Mutations in a nanobody designed against LpxO

The target was the Fe(2+)/alpha-ketoglutarate-dependent dioxygenase LpxO from Gammaproteobacteria, represented by this sequence: MFATLPDGSRLPRHRDPYAGSLRFHLGLATPNDDRCFIEVDGQRYSWRDGEGVLFDETYIHYAENTSGENRLILFCDIERPMRYRWAQKS

The starting nanobody, numbered sequentially like the target and not by an antibody scheme, was: QVQLQQSGGGLVQAGGSLRLSCAASGRTDSVLAVGWFRQAPGKEREFVGGIELIGDSTTYADSVRGRFTISRDDAKATVYLQMNSLKPEDTAVYYCATAKLYFRIRAASNYNIWGQGTQVTVSS

The predicted pose of the binder on its target:
């Protein structure tokens, strides 16, 4: 699927504690600018054209774009491989 | 959050072996990747190797491939760096680091939480 985050847009802090998948983003036409970012459980990532990122939606995340340009990504959900995790307690 | 405690460094003769440990505590279930980096005096930090915890995939720098091995103990939330056939040029402070997003395992910028560092010295 495609998603645009327009300049000046914010996606509020949220989480899906029951998400059965990981989220993948591929930068298609991005500002390539740290003012356009996602933050997941306190770790920031700013999209770059042609770069993929994988993250877990069950943690608090939000996005913000104040770069002056729109961000276009391809996104999909990837089934959790569920083989191993560190300390599988929560 | 996540806290990292490193151990296992020291002084060793060339050709010898050491095992470094990186033990995580706190909210360790959020960690997707662990990287090992090293920094010698006067040099930039460089990637040594990394592991993607979800897929159990390992990646190594060319300079250590075949000599260093990363393994994990999920019950202890610990990653190990087994260093064999050590050379004087392996002398450095070694750091482990963790990431909650995965995009470039070799890049220090991928990692948000860093261990305190462990000195490894390889003599003659």
């Amino acid at each position: 699927m495609f998603a645009t985050l327009p300049d000046g847009s914010r996606l509020p802090r949220h989480r899906d504690p029951y998400a059965g998948s990981l989220r993948f983003h591929l930068g298609l036409a991005t500002p390539n600018d740290d003012r356009c970012f996602i933050e997941v459980d306190g770790q920031r990532y700013s999209w770059r054209d042609g770069e993929g990122v994988l993250f877990d939606e069950t943690y608090i995340h939000y996005a913000e774009n104040t770069s002056g340009e729109n961000r276009l990504i391809l996104f999909c959900d990837i089934e959790r491989p569920m083989r191993y995790r560190w300390a599988q307690k929560s | 959050q996540v806290q990292l405690q490193q151990s296992g460094g020291g002084l060793v003769q060339a050709g010898g072996s050491l095992r470094l440990s990186c033990a995580a505590s706190g909210r360790t279930d959020s960690v997707l990747a662990v990287g090992w980096f090293r920094q010698a005096p006067g040099k930039e930090r460089e990637f040594v190797g990394g592991i993607e915890l979800i897929g159990d995939s390992t990646t190594y720098a060319d300079s250590v491939r075949g000599r260093f091995t990363i393994s994990r103990d999920d019950a202890k939330a610990t990653v190990y760096l087994q260093m064999n056939s050590l050379k004087p040029e392996d002398t450095a402070v070694y750091y482990c680091a963790t990431a909650k997003l995965y995009f470039r395992i070799r890049a220090a910028s991928n990692y948000n939480i860093w261990g305190q560092g462990t000195q490894v010295t390889v003599s003659s």

All structures and effects on binding described here were predicted by computation, and none was measured in a laboratory.

In round 1, the binder mutations Leu32→Asn in CDR1 and Glu52→Arg in CDR2 scored far below the starting design. Leu32 had grazed target Leu54 and Phe55, while Glu52 had made no consistent contact. The mutant could not be placed reliably on the target, so the loss of a hydrophobic side chain and the charge reversal both remained possible causes. The starting design stayed the incumbent.

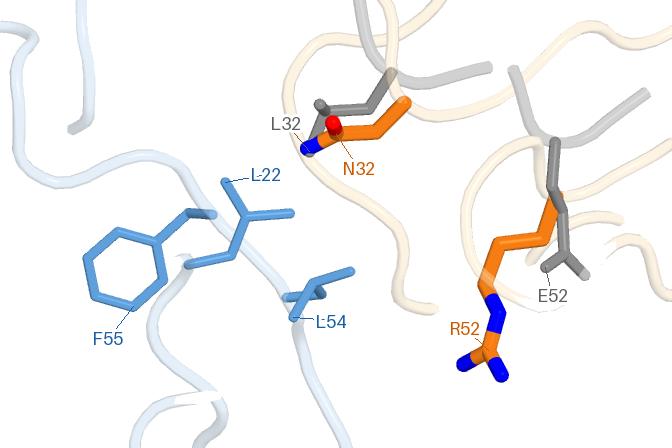
Leu32→Asn and Glu52→Arg are shown with target Leu22, Leu54 and Phe55, with old side chains gray, new ones orange and target residues blue. Dashes in these pictures mark polar contacts in a single prediction; only those that persist from model to model count as bonds in the text.

Round 2 combined Leu101→Gln, Phe103→Ile and Asn112→Asp in CDR3, and computed binding went down sharply. Leu101 had rested against target Val40, Gln43, Val53 and Phe55, Phe103 against target Tyr45 and Val53, and Asn112 against target Gln43. No dependable complex emerged. A polar glutamine may have suited the largely hydrophobic patch poorly, although its effect was not isolated.

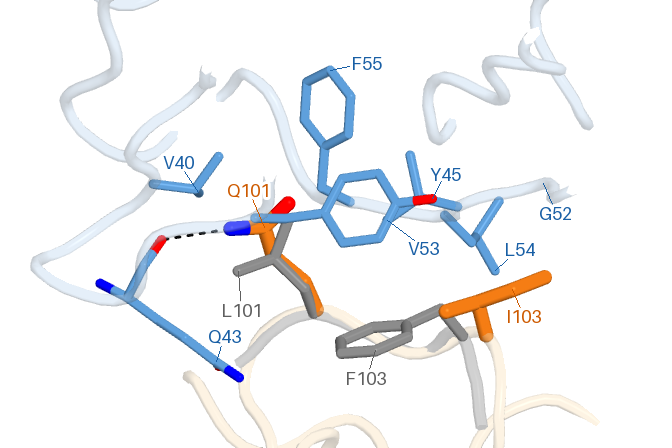
Leu101→Gln and Phe103→Ile are shown with target Val40, Gln43, Tyr45, Val53 and Phe55.

Round 3 introduced Ser30→Val in CDR1 with Phe103→Thr and Ser109→Arg in CDR3, and predicted affinity was higher. Val30 kept the contact with target Tyr59 and added target Asp41. Thr103 still lay against target Tyr45 and Val53 and gained a hydrogen bond to the backbone of target Gly52. Threonine carries both a methyl and a hydroxyl group, which plausibly suited this mixed surface. Arg109, replacing a serine without a regular partner, came near the like charge of target Arg48, and binder Leu101 lost its backbone hydrogen bond to target Gln43. All three mutations were carried forward.

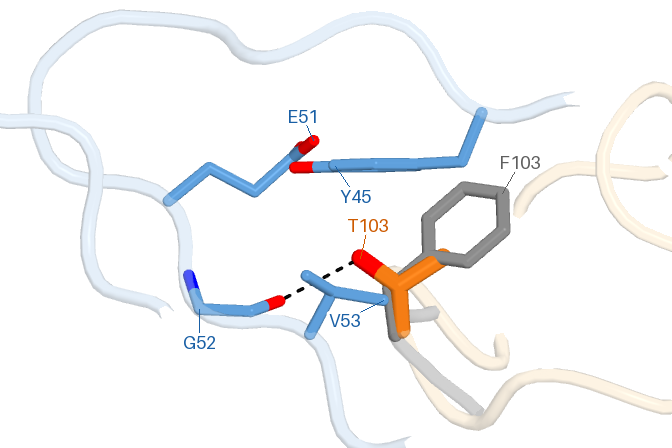
Phe103→Thr is shown with target Tyr45, Glu51, Gly52 and Val53.

With Val31→Ile in CDR1 and Thr103→His and Tyr111→Gly in CDR3, the modelled interaction became much weaker in round 4. Val31 had contacted target Trp86, Thr103 had bonded to target Gly52, and Tyr111 had brushed target Gln43. The mutant's placement was too uncertain for its contacts to be read. Crowding at positions 31 and 103, or a loop loosened by glycine, could have contributed.

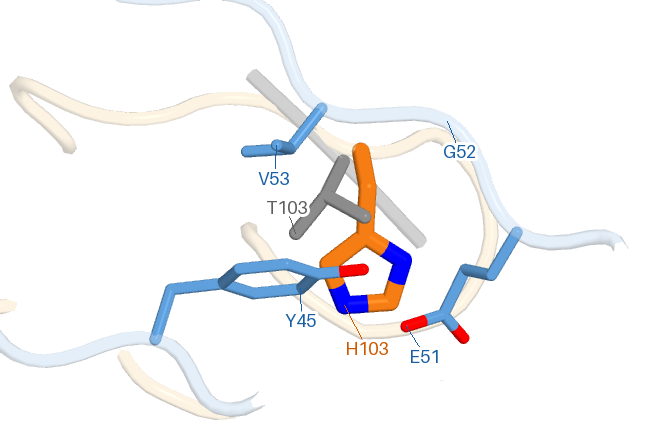
Thr103→His is shown with target Tyr45, Glu51, Gly52 and Val53.

Round 5 tested Lys100→Met, Leu101→Met and Arg104→His in CDR3 and scored far below the incumbent. Met101 kept the neighbours of the leucine. Met100, however, lost the salt bridge and hydrogen bond to target Asp41, and His104 made a hydrogen bond to target Glu51 in place of a salt bridge. Binder Thr103 also lost its bond to target Gly52. Binder Arg109 paired with target Glu51, but apparently did not make up for these losses.

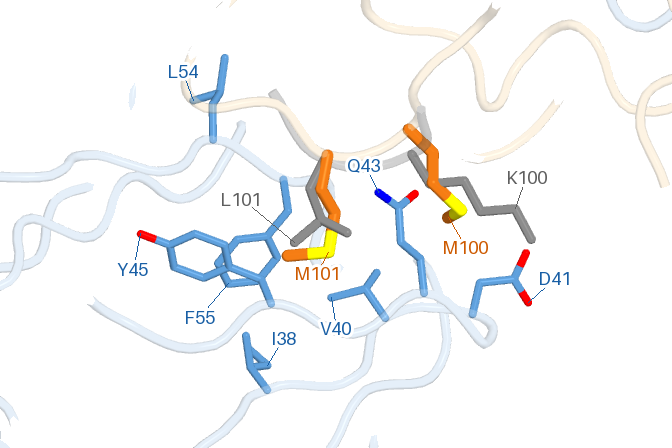
Leu101→Met and Lys100→Met are shown with target Val40, Asp41, Gln43, Tyr45 and Phe55.

In round 6, Gly55→Leu in CDR2 and Tyr102→Glu in CDR3 were together predicted to be helpful. Their own contacts did not explain why. Binder position 55 had no persistent partner before or after, and Glu102 kept both the contact and the backbone-to-backbone hydrogen bond with target Leu54. Elsewhere, binder Asp29 gained a backbone bond with target Trp86, binder Asp74 reached target Tyr84, and binder Arg104 reached target Tyr45, while binder Leu101 left target Phe55. This design became the incumbent.

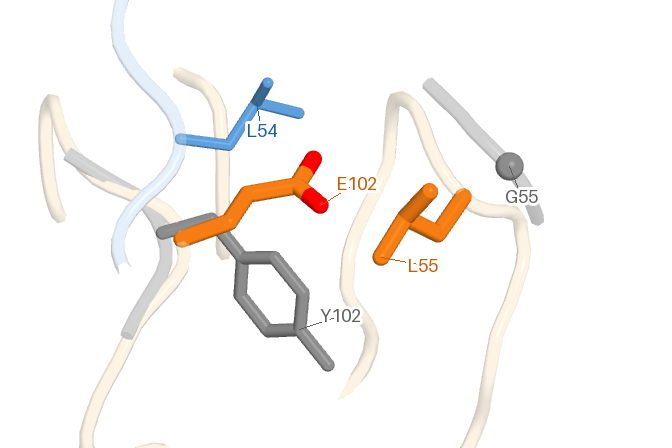
Tyr102→Glu and Gly55→Leu are shown with target Leu54.

Round 7 made the single CDR1 mutation Leu32→Trp, and computed binding went down. Leucine had contacted target Phe55, and tryptophan also reached target Leu22, Leu54 and Asp56. Nearby, however, binder Asp29 lost its backbone hydrogen bonds to target Tyr59 and Trp86, and binder Val30 lost touch with target Asp41. The large ring probably gained its contacts by displacing the rest of the loop.

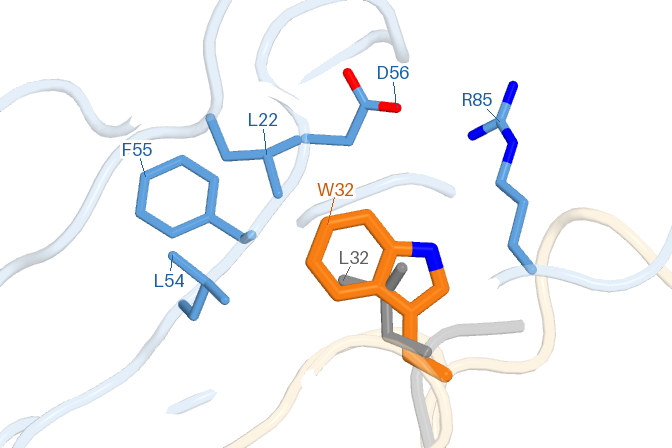
Leu32→Trp is shown with target Leu22, Leu54, Phe55, Asp56 and Arg85.

The CDR3 mutations Leu101→Ala, Glu102→Asp and Arg104→Lys lowered predicted affinity in round 8. Where leucine had nestled against target Val40, Gln43, Tyr45 and Val53, alanine made only glancing contacts. Asp102 preserved the backbone pairing with target Leu54. Lys104 kept the salt bridge to target Glu51 but lost arginine's contact with target Tyr45 and its hydrogen bond to the backbone of target Ser46. Reduced coverage at positions 101 and 104 was a likely explanation.

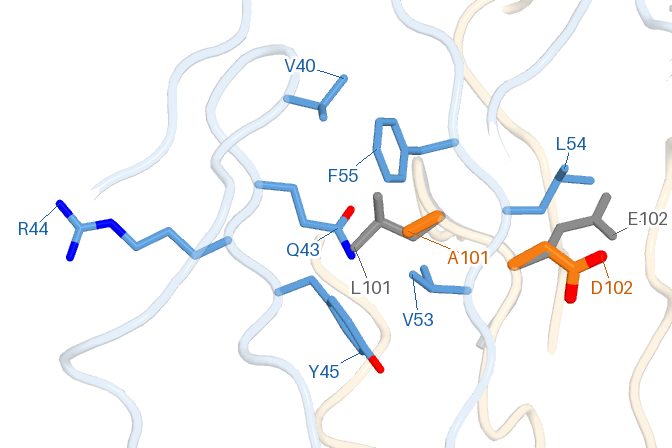
Leu101→Ala and Glu102→Asp are shown with target Val40, Gln43, Tyr45, Val53, Leu54 and Phe55.

In round 9, Lys100→Asp alone made the modelled interaction much weaker. The backbone hydrogen bond to target Gln43 survived, but the salt bridge to target Asp41 gave way to two neighbouring negative charges. Several backbone hydrogen bonds from CDR1 also disappeared. Turning an attraction into a repulsion probably drove the decline.

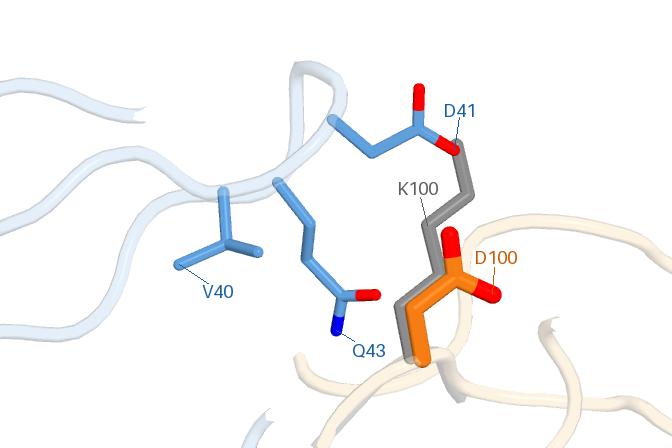
Lys100→Asp is shown with target Val40, Asp41 and Gln43.

Round 10 tried Asn112→Ser in CDR3, which was predicted to be harmless, scoring about level with the incumbent. Asparagine had leaned on target Gln43, and the shorter serine scarcely reached it, suggesting that this contact contributed little. The mutation was not carried forward.

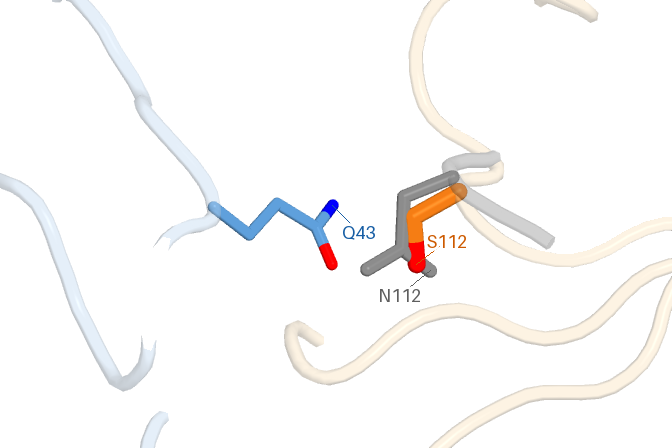
Asn112→Ser is shown with target Gln43.

Round 11 brought together Arg27→Tyr and Thr28→Leu in CDR1 and Asn110→His in CDR3, and predicted affinity was far lower. Tyr27 lost arginine's salt bridge to target Asp41 and only skimmed target Ala87. Leu28 lost threonine's contact with target Trp86 and its hydrogen bond to the backbone of target Ala87. Binder Asp29 also came near the like charge of target Asp41. Since His110 kept the backbone bond to target Gln43, a rearranged CDR1 seemed the likelier cause.

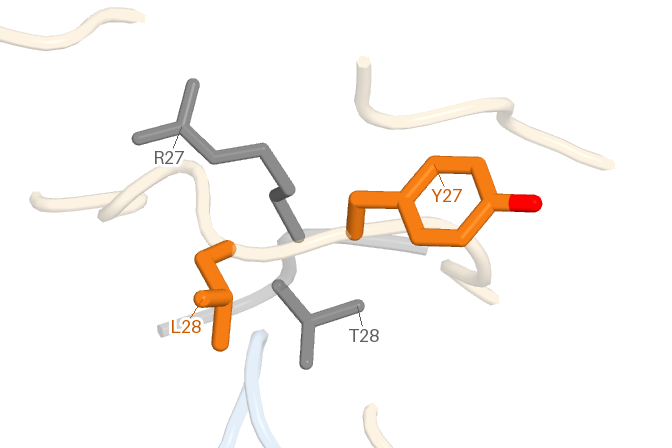
Thr28→Leu and Arg27→Tyr are shown with the old binder laid onto the new pose, with no target residue close enough to draw.

Lys100→Thr, the only mutation in round 12, scored below the incumbent. Threonine formed hydrogen bonds to target Gln43 and the backbone of target Val40, but gave up all of lysine's interactions with target Asp41. The penalty was smaller than with aspartate, as expected if a neutral residue forfeited the attraction without adding repulsion.

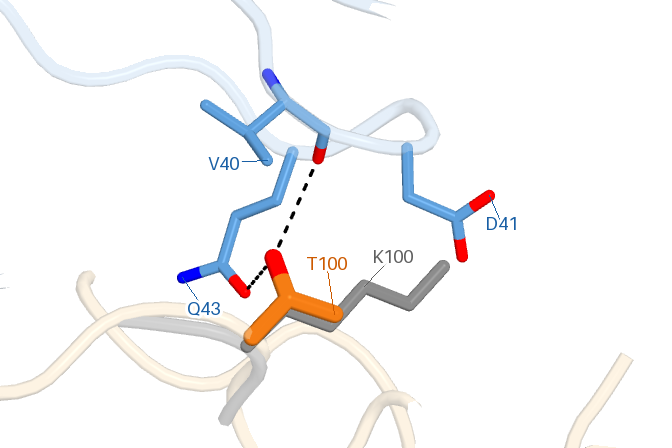
Lys100→Thr is shown with target Val40, Asp41 and Gln43.

Round 13 paired Lys100→Gln with Arg104→Lys, and computed binding went down. Gln100 hydrogen-bonded to both the side chain and the backbone of target Asp41, but had no charge for a salt bridge. Lys104 again held target Glu51 while losing target Tyr45 and Ser46. The result fitted a preference for positive charge at position 100, though either mutation could have been responsible.

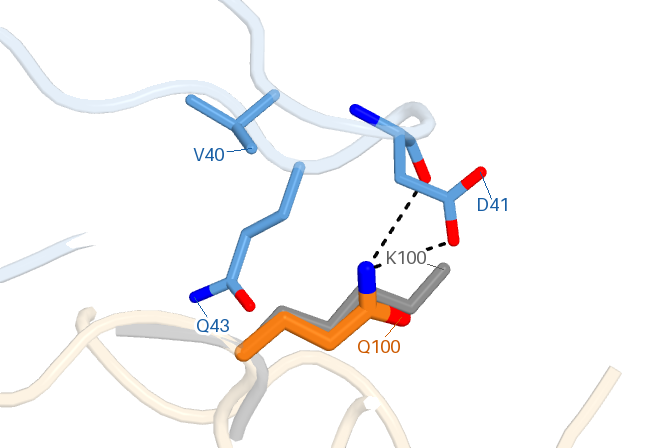
Lys100→Gln is shown with target Val40, Asp41 and Gln43.

In round 14, Ile54→Tyr in CDR2, with Glu102→Tyr and Thr103→Val in CDR3, was predicted to be very harmful. Binder Ile54 had sat against target Leu22, Leu54 and Pro81. Its replacement left target Leu54 and hydrogen-bonded to the backbone of target Ile78, Glu79 and Arg80. Tyr102 kept the backbone pairing but reversed part of round 6, and Val103, lacking a hydroxyl, lost the bond to target Gly52. The added hydrogen bonds evidently did not compensate, and the loss could not be assigned to one mutation.

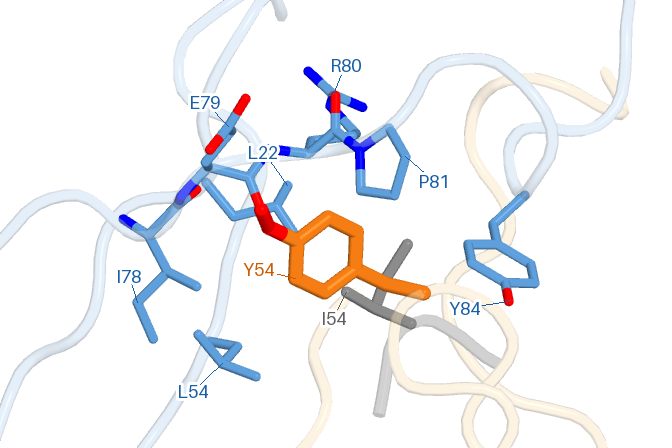
Ile54→Tyr is shown with target Leu22, Leu54, Ile78, Glu79, Arg80 and Pro81.

Round 15 made the single mutation Ala99→Ser in CDR3, and the modelled interaction became stronger. Alanine had been in marginal contact with target Gln43, whereas serine formed a hydrogen bond to it. A hydroxyl adds little bulk and can pair with a glutamine amide. That gain apparently outweighed the loss of backbone bonds from binder Asp29 to target Tyr59 and Trp86, and of the contact between binder Asp74 and target Tyr84. Ser99 joined the incumbent.

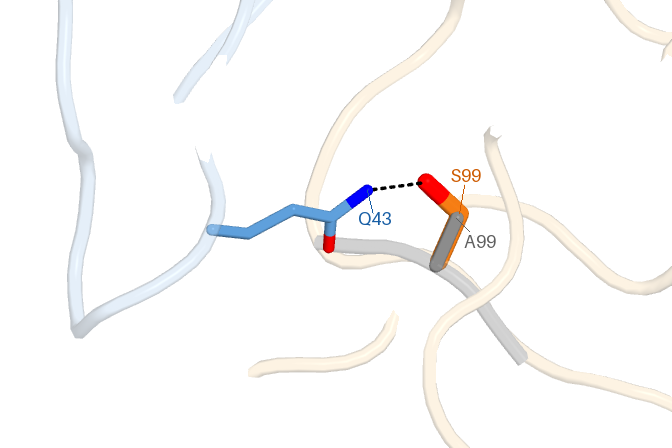
Ala99→Ser is shown with target Gln43.

In round 16, Gly26→Tyr and Asp29→Trp in CDR1, together with Arg104→Lys in CDR3, scored far below the incumbent. Gly26 had lightly touched target Gln88, while Tyr26 found no lasting partner. Trp29 lay against target Trp86 but lost the hydrogen bonds to target Tyr59 and Arg85. Lys104 retained only a contact with target Glu51, this time without the salt bridge. Added aromatic bulk appeared to be a poor exchange for these polar interactions.

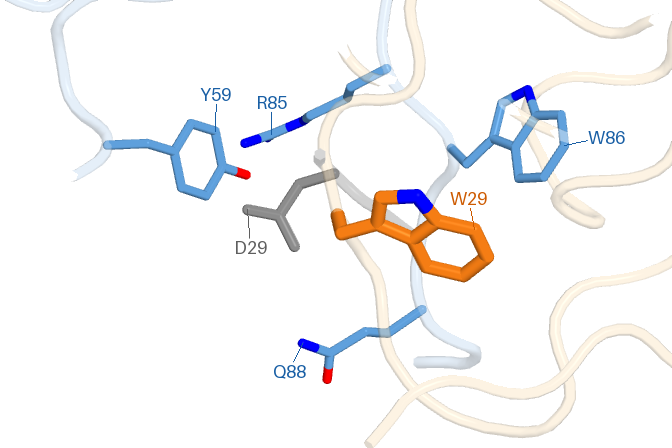
Asp29→Trp is shown with target Tyr59, Arg85, Trp86 and Gln88.

The best design overall came from round 15 and carried Ser30→Val, Gly55→Leu, Ala99→Ser, Tyr102→Glu, Phe103→Thr and Ser109→Arg. Its predicted affinity was far higher than that of the starting nanobody, and its interface was modelled with confidence.

Its sequence was: QVQLQQSGGGLVQAGGSLRLSCAASGRTDVVLAVGWFRQAPGKEREFVGGIELILDSTTYADSVRGRFTISRDDAKATVYLQMNSLKPEDTAVYYCATSKLETRIRAARNYNIWGQGTQVTVSS

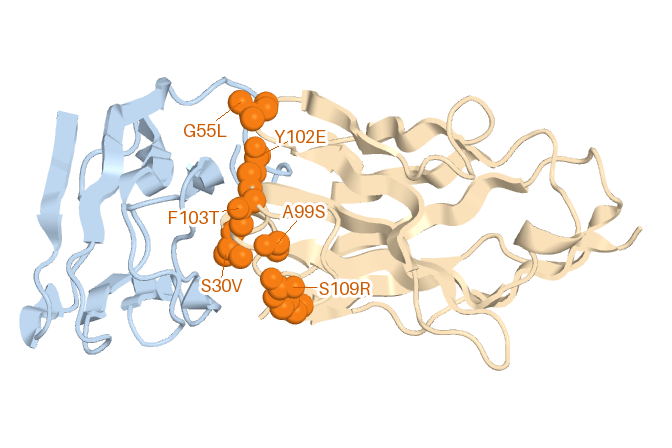
The whole final complex is shown with the target pale blue, the binder pale orange and the side chains that differ from the start as orange spheres.

Taken together, the predictions favored a binder whose CDR3 ran along the target segments Val40 to Tyr45 and Glu51 to Phe55. Single mutations gave the clearest support to a positively charged lysine at binder position 100, facing target Asp41, and a small hydroxyl side chain at 99, facing target Gln43. Combined mutations suggested a leucine-sized hydrophobic residue at 101, threonine at 103 to reach the backbone of target Gly52, and arginine at 104 to engage target Tyr45, Ser46 and Glu51. Position 102 paired with target Leu54 through its backbone whether it held tyrosine, glutamate or aspartate, and position 112 tolerated serine.

The other main anchor in the models was target Trp86, surrounded by binder Ala24, Thr28, Val31, Val34, Leu53, Asp74, Ala77 and Val79, mostly small or aliphatic residues that were not tested individually. The favored designs also kept binder Arg27 paired with target Asp41, binder Asp29 bonded to target Tyr59, and binder Ile54 against target Leu22 and Pro81. The predictions disfavored neutral and especially acidic residues at position 100 and tryptophan at 32. Less certainly, they disfavored a small or polar residue at 101 and bulkier replacements elsewhere in CDR1 or at 54, even where these made new contacts.